Mutational analysis of an antibody Fv modelled against a VOC family protein

The target was a VOC family protein from Alphaproteobacteria, possibly a single domain of it.

Target sequence: MTAGLGRLILYTHRLEATAAFYSRYFGYEVHRQDGDRIVELRPPASGAVLMLHPAAKGQRQGQSLVKLVFDVKDVEAFCAAAKADGLTFGPIHKAEGYLFANAKDPSGNSISVSSRAFAQGSEKAG

Starting Fv, with heavy (H:) and light (L:) chains each numbered sequentially: VH: QVQLQESGPGLVAPSQSLSITCTVSGFSLTVYAVNWVRQPPGKGLEWLGMISDDDDTAYNSALKSRLSISKDNSKSQVFLKMNSLHTDDTARYYCARQIFRHFRYWGQGTTLTVSS VL: DIVLTQSPASLSASVGETVTITCRASGNLYKNLAWYQQKQGKSPQLLVYYASSLADGVPSRFSGSGSGTQYSLKINSLQPEDFGSYYCQHYHNRRWTFGGGTKLEIK

Here is the predicted structure of the unmutated complex.
Amino acid sequence: MTAGLGRLILYTHRLEATAAFYSRYFGYEVHRQDGDRIVELRPPASGAVLMLHPAAKGQRQGQSLVKLVFDVKDVEAFCAAAKADGLTFGPIHKAEGYLFANAKDPSGNSISVSSRAFAQGSEKAG
Amino acid sequence: QVQLQESGPGLVAPSQSLSITCTVSGFSLTVYAVNWVRQPPGKGLEWLGMISDDDDTAYNSALKSRLSISKDNSKSQVFLKMNSLHTDDTARYYCARQIFRHFRYWGQGTTLTVSS
Amino acid sequence: DIVLTQSPASLSASVGETVTITCRASGNLYKNLAWYQQKQGKSPQLLVYYASSLADGVPSRFSGSGSGTQYSLKINSLQPEDFGSYYCQHYHNRRWTFGGGTKLEIK
Repeated sequence: MTAGLGRLILYTHRLEATAAFYSRYFGYEVHRQDGDRIVELRPPASGAVLMLHPAAKGQRQGQSLVKLVFDVKDVEAFCAAAKADGLTFGPIHKAEGYLFANAKDPSGNSISVSSRAFAQGSEKAG
Repeated sequence: QVQLQESGPGLVAPSQSLSITCTVSGFSLTVYAVNWVRQPPGKGLEWLGMISDDDDTAYNSALKSRLSISKDNSKSQVFLKMNSLHTDDTARYYCARQIFRHFRYWGQGTTLTVSS
Repeated sequence: DIVLTQSPASLSASVGETVTITCRASGNLYKNLAWYQQKQGKSPQLLVYYASSLADGVPSRFSGSGSGTQYSLKINSLQPEDFGSYYCQHYHNRRWTFGGGTKLEIK
């Protein structure tokens, strides 16, 4: 019997803005029951659920050492389209056989887009 | 320059099948999703379905049993197939390029008439 | 799922008037709402995305607003080229949904 990573909880002071961000740029479906303080972001195809939980009053937004990586086939095209749409990634980094670029979500969490999953001889991540 | 152009049979008899082709240029189908939308004469827009850069598909739930969307990345073509046609399927059919949550580029559309 | 109710269904106005078209949703859209213009015999064209962002080349007399379940498209000082049909659009649960449309006609 094994368990998969099913959910990641993101504590945030900016629940609505963060939900809109992942819905806009990564296609997440936003689900919320009446009266529920948690917003569930379900991936459009595969991947873990992101859960947005209200942060405690004194809980600082910003970083753990965790980064959310999104697999895209064409990092340059994704970043150009995102910039035109209001999301600016940092410089595109060239690695061996793939590209990646970094940004932050509205809650200050680190994210990246990466073509590593589609690199020659690489295992598929998405 | 981004372009999409639909082509189809124009006139088809009821109970037969439809195949419409969307030919694209100026962008890669391995990067952008394409959506199909139809518009019956004098009526509004109805979303039919989409195919992602990753070959994932989604369909209008009311039409799902009759629809199939596929593509050929090397030919820059997206295909809409619809089975069991009836006269209510008479419409102008559009393909559109999806950018995140909106459709910026549309084809000119092609008219399908379903008539005996 | 999400239902978009667009009003009015048709509207007559004169050049120079200001009009407002509304789109009401059955659930929160998180401002992920687009507006399209369709002139007679032409393909739809994107006017507004994310509720209030104007697409490139769209005149500033157009503006979008709204949040939650209520959204509006406002056209200030109507021009002859503004007559046609207008549609709101949203994505929810792997489906795109259009509003029923508003036909804007010259009075």

All structures and binding outcomes described here were computed, not measured.

The first design, H:T30S/H:F100M, was a far poorer predicted binder than the starting Fv, its parent. H:Phe100, in CDR-H3, had rested against the target's helical residues Arg24, Tyr25, Phe78, Ala81, Ala82 and Asp85, whereas H:Thr30 only grazed target Lys73. The variant could not be placed reliably, plausibly because flexible methionine was a poor substitute for a flat ring on this largely nonpolar patch.

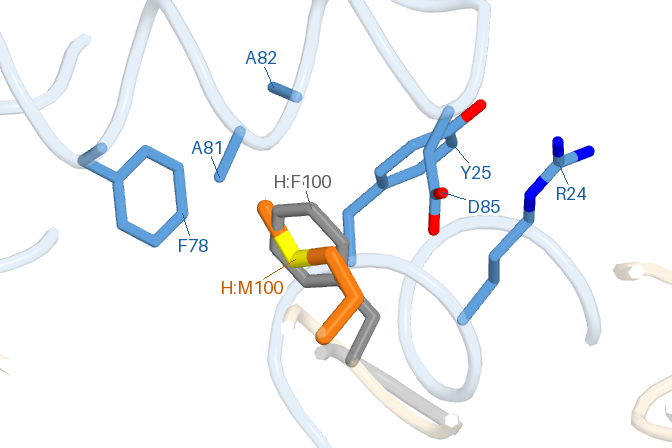
H:F100M beside target Arg24, Tyr25, Phe78 and Ala81, with the old side chain gray, the new one orange and target residues blue, as in all close-ups. Here and below, any dashes link polar atoms that lie close in one sampled model; the text counts only contacts that most of the models share.

H:F100I/L:Y50A was predicted to bind much more weakly, with no dependable binding mode. Isoleucine kept the hydrophobicity of H:Phe100 but not its shape. Alanine removed the CDR-L2 tyrosine that had lain against target Arg24 and hydrogen-bonded to Asp85. Either loss could have been responsible.

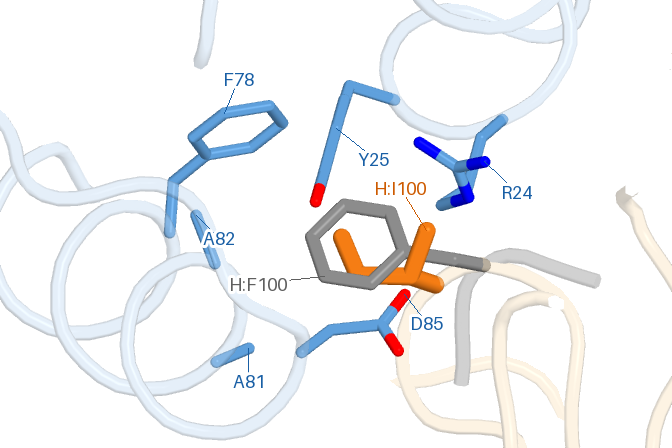
H:F100I with target Tyr25, Phe78, Ala81 and Ala82.

H:D56E/H:F100R/L:N93S also gave a far poorer predicted binder of uncertain orientation. H:Asp56 had made no stable contact, and L:Asn93 had touched target Glu29. Arginine at H:100 would have brought a charge to the nonpolar patch, a likely cost even with Asp85 nearby.

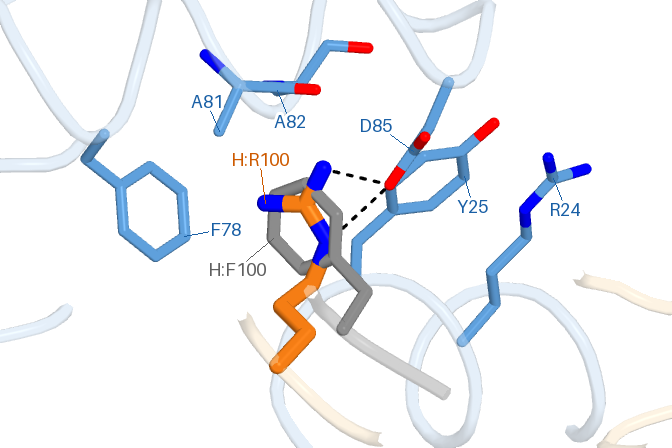
H:F100R with target Arg24, Tyr25, Phe78 and Asp85.

With H:F100Y/H:R101V, predicted binding was much weaker and no convincing complex emerged. Tyrosine kept the ring but added a hydroxyl that may have been hard to accommodate. Valine could not reproduce the hydrogen bond from H:Arg101 to the backbone of target Ser23.

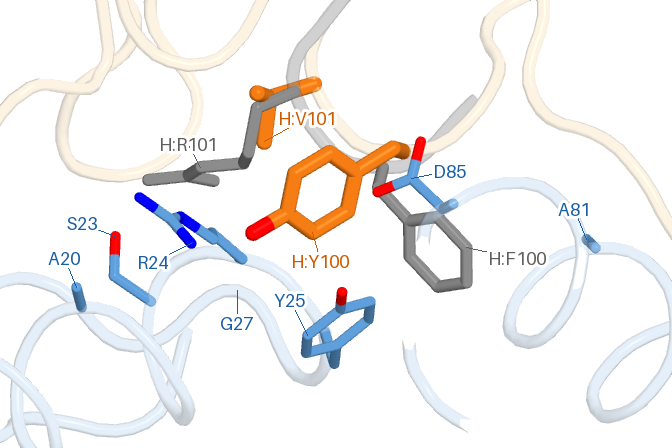
H:F100Y/H:R101V laid onto the parent's pose, near target Ser23, Arg24, Tyr25 and Ala81.

L:Y49L/L:S53K was a better predicted binder. Leucine maintained the framework tyrosine's contact with target Asp85, and L:Lys53 in CDR-L2 reached that residue where serine had made no lasting contact. A positive charge near this carboxylate may have helped, although the two formed no salt bridge. Elsewhere, H:Asp53 paired with target Lys73, while H:Phe100 lost touch with Arg24 and L:Asn32 lost its hydrogen bond to Ser23. This design became the parent.

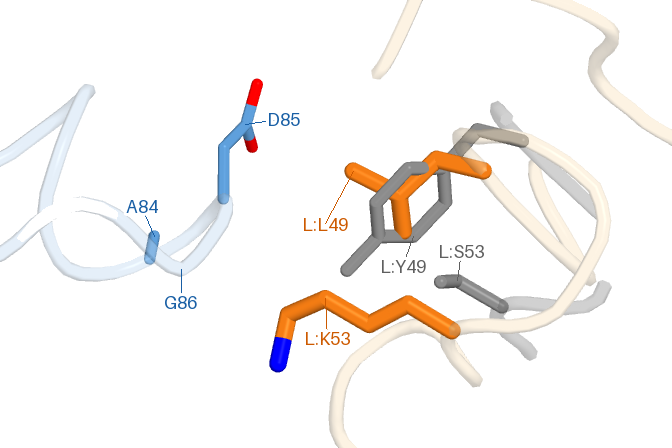
L:Y49L/L:S53K with target Ala84, Asp85 and Gly86.

H:H102K/L:Y91S was predicted to bind more tightly than that parent. In CDR-H3, the histidine's hydrogen bond to target Asp85 became a salt bridge from lysine, which is more reliably charged. L:Tyr91 had only brushed target Glu29, and serine made no persistent contact. H:Arg101 now formed a salt bridge with Glu29, perhaps using the vacated space. H:Ile99 also met Ala81 and L:Asn32 regained Ser23, though the H:Asp53 salt bridge disappeared. Both mutations were carried forward in the new parent.

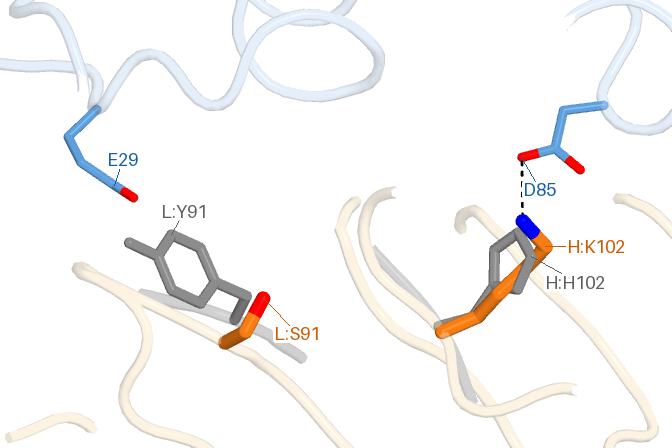
H:H102K/L:Y91S with target Glu29 and Asp85.

H:F100V/L:K53L was a much poorer predicted binder and lacked a reliable pose. Valine was probably too small to span target Tyr25, Phe78, Ala81 and Ala82 as the ring had, and leucine withdrew a positive charge from beside Asp85.

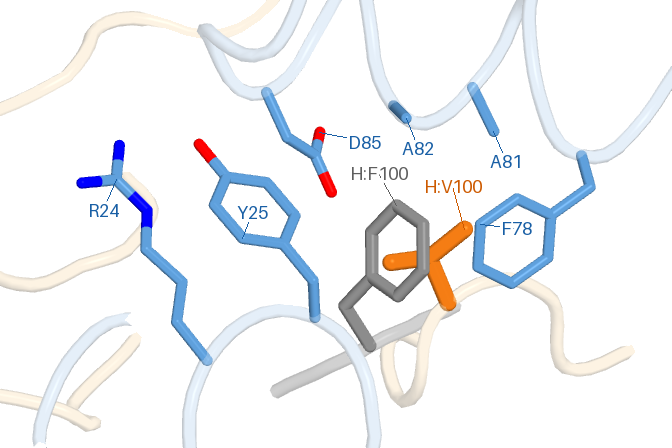
H:F100V with target Tyr25, Phe78, Ala81 and Ala82.

H:F100Y/L:H92Y was likewise predicted to bind far more weakly, its placement unresolved. It removed the CDR-L3 histidine that had hydrogen-bonded to target Glu29 and again added a hydroxyl at H:100. Tyrosine there had now fared badly with different partners, suggesting, without isolating the effect, that the patch preferred an unsubstituted ring.

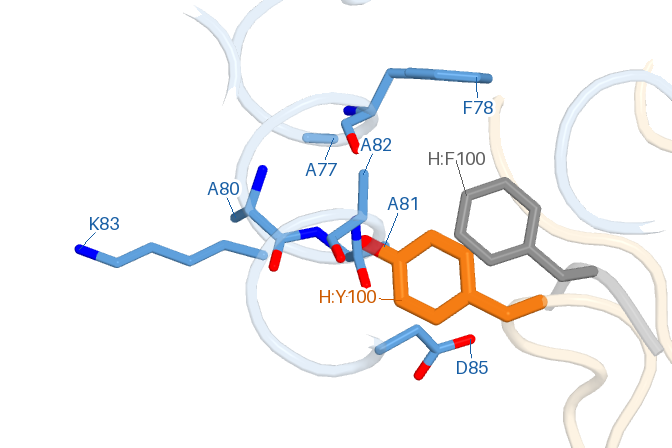
H:F100Y laid onto the parent's pose, near target Phe78, Ala81, Ala82 and Asp85.

H:K102N/L:L49Y produced a far poorer predicted binder. Neutral H:Asn102 hydrogen-bonded to target Arg24, and the salt bridge to Asp85 was gone. The restored L:Tyr49 touched Arg24 and Asp85 and bonded to the Ala84 backbone, but L:Tyr50 lost its hold on Asp85. The new hydrogen bonds apparently did not compensate for the losses around this carboxylate.

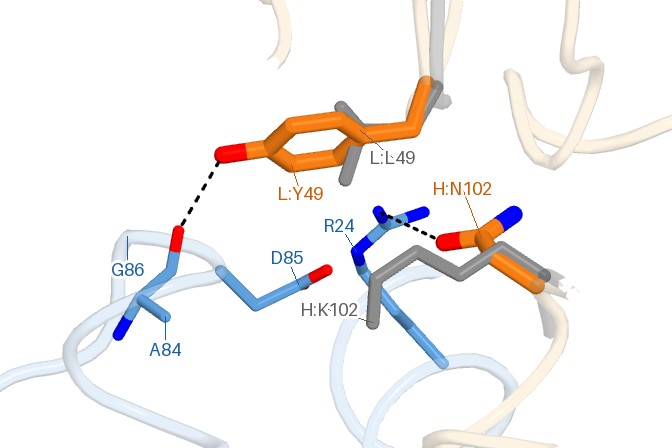
L:L49Y/H:K102N with target Arg24, Ala84 and Asp85.

H:Y32F/L:L49Y left predicted binding essentially unchanged, and the parent was retained. In CDR-H1, phenylalanine settled against target Ala77, which tyrosine had scarcely reached. L:Tyr49 again bonded to the Ala84 backbone and touched Asp85. Its tolerance here pointed to the loss of H:Lys102 as the likelier cause of the preceding decline.

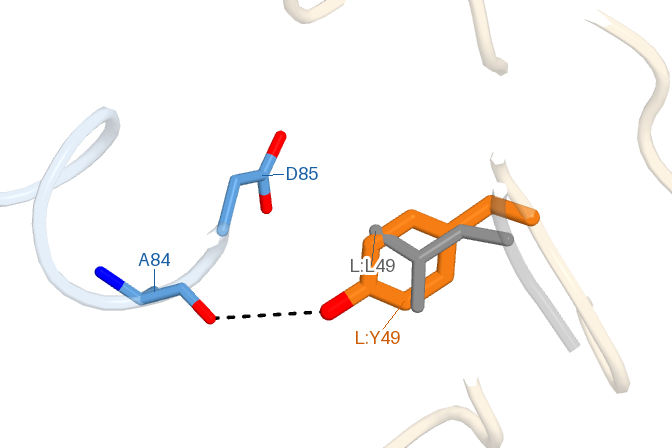
L:L49Y with target Ala84 and Asp85.

H:D53E/H:I99V/L:Y30E was predicted to bind much more weakly. H:Glu53 lost the aspartate's marginal contact with target Lys73, and the shorter H:Val99 only skimmed Ala81, against which isoleucine had packed. In CDR-L1, L:Glu30 still touched target Val30, but set a negative charge beside this nonpolar residue and near Glu16, a possible further penalty.

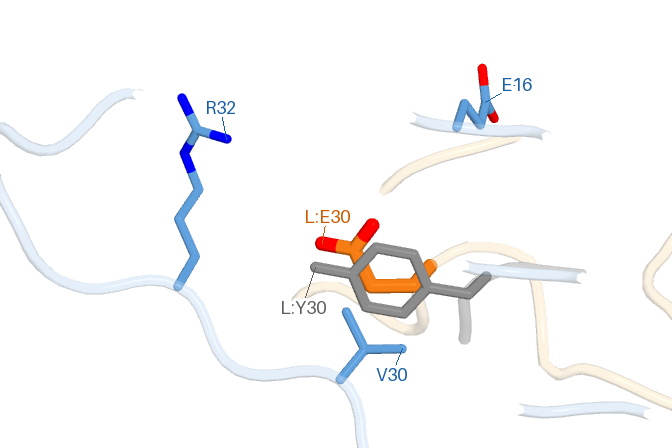
L:Y30E with target Glu16, Val30 and Arg32.

For L:Y30K/L:Y50W, the outcome was a far poorer predicted binder. L:Lys30 left target Val30 and bonded through its own backbone to Arg24. Tryptophan stayed against Arg24 but, lacking the tyrosine hydroxyl, bonded to the backbone of Asp85 instead of its side chain. H:Ile99 lost Ala81, and new heavy-chain contacts with Lys73, including a salt bridge, were evidently insufficient compensation.

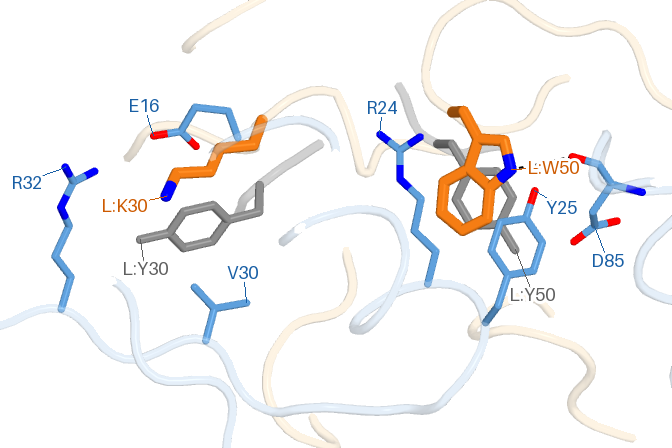
L:Y50W/L:Y30K with target Arg24, Val30 and Asp85.

H:Y32R/H:I99L/L:Y30P was predicted to bind far more weakly. H:Arg32 made only glancing contact with target Ala77 and Ala81, while H:Leu99 and L:Pro30 preserved the contacts with Ala81 and Val30, respectively. The contacts did not explain the decline, though charge beside the alanines or a proline-constrained loop may have contributed.

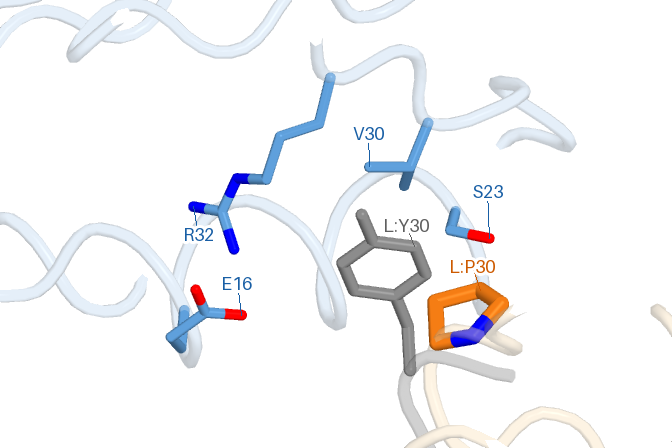
L:Y30P with target Glu16, Ser23 and Val30.

H:Y32F/H:A33G/L:Y30I was a better predicted binder. H:Phe32 lay against both target Ala77 and Ala81, and L:Ile30 packed against Ala20 in place of Val30, so nonpolar side chains met alanines on both helices. Position H:33 had no steady contact before or after. H:Phe100 recovered Arg24, L:Asn32 bonded to that same arginine, and H:Arg104 bonded to the Ala84 backbone. Since H:Y32F had appeared earlier without a net gain, it could not be credited alone. This design became the parent.

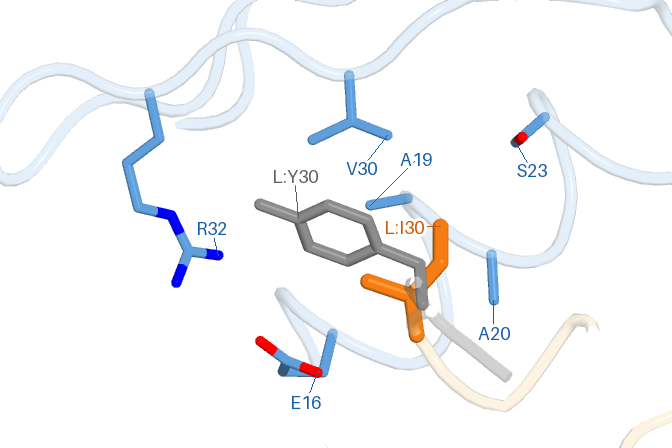
L:Y30I with target Ala19, Ala20, Ser23 and Val30.

H:F32Y/L:K31L was a poorer predicted binder. The restored tyrosine made only faint contact with target Ala77 and Ala81, consistent with its hydroxyl hindering close packing. L:Lys31 had grazed Arg24, whereas leucine lay against Glu16, whose charge it could not complement. The contact of H:Ile99 with Ala81 and the bond from L:Asn32 to Arg24 were also lost.

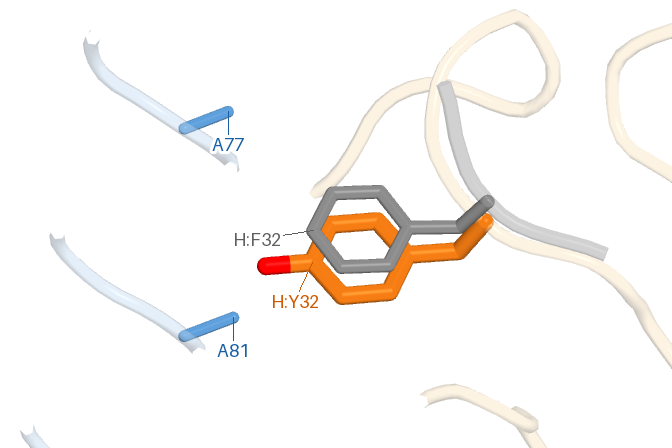
H:F32Y with target Ala77 and Ala81.

The best design overall therefore carried H:Y32F/H:A33G/H:H102K and L:Y30I/L:Y49L/L:S53K/L:Y91S. It had a confidently modelled interface and was predicted to bind far more tightly than the starting Fv.

Final sequence: VH: QVQLQESGPGLVAPSQSLSITCTVSGFSLTVFGVNWVRQPPGKGLEWLGMISDDDDTAYNSALKSRLSISKDNSKSQVFLKMNSLHTDDTARYYCARQIFRKFRYWGQGTTLTVSS VL: DIVLTQSPASLSASVGETVTITCRASGNLIKNLAWYQQKQGKSPQLLVLYASKLADGVPSRFSGSGSGTQYSLKINSLQPEDFGSYYCQHSHNRRWTFGGGTKLEIK

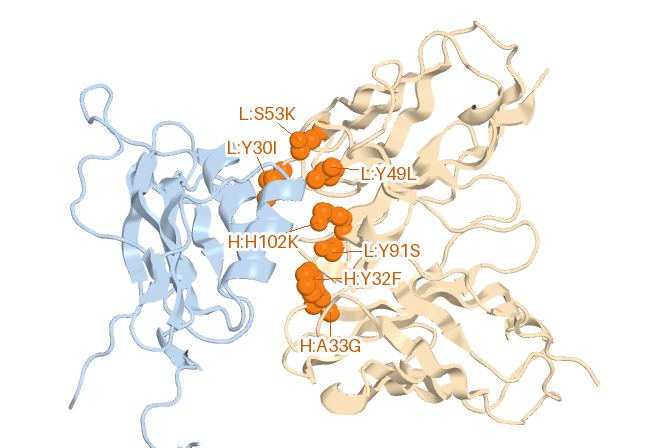
The final complex, with the target pale blue, the binder pale orange and side chains differing from the start as orange spheres.

Taken together, the predictions favored nonpolar packing on the target's helices, bordered by complementary charges. Phenylalanine at H:100 covered Tyr25, Phe78, Ala81 and Ala82, supported by H:Phe32 and H:Ile99 around Ala77 and Ala81, and by L:Ile30 on Ala20. Target Asp85 favored positive and hydrogen-bonding partners, supplied by H:Lys102, H:Arg104, L:Lys53 and L:Tyr50, while L:49 tolerated leucine or tyrosine. H:Arg101 engaged Ser23 and Glu29, L:Asn32 bonded to Ser23 and Arg24, and H:Asp54 paired with Lys73. Although no mutation was tested singly, the predictions argued against replacing H:Phe100, even with tyrosine, against removing the charge at H:102 or the tyrosine at L:50, and against placing a charged residue or proline at L:30.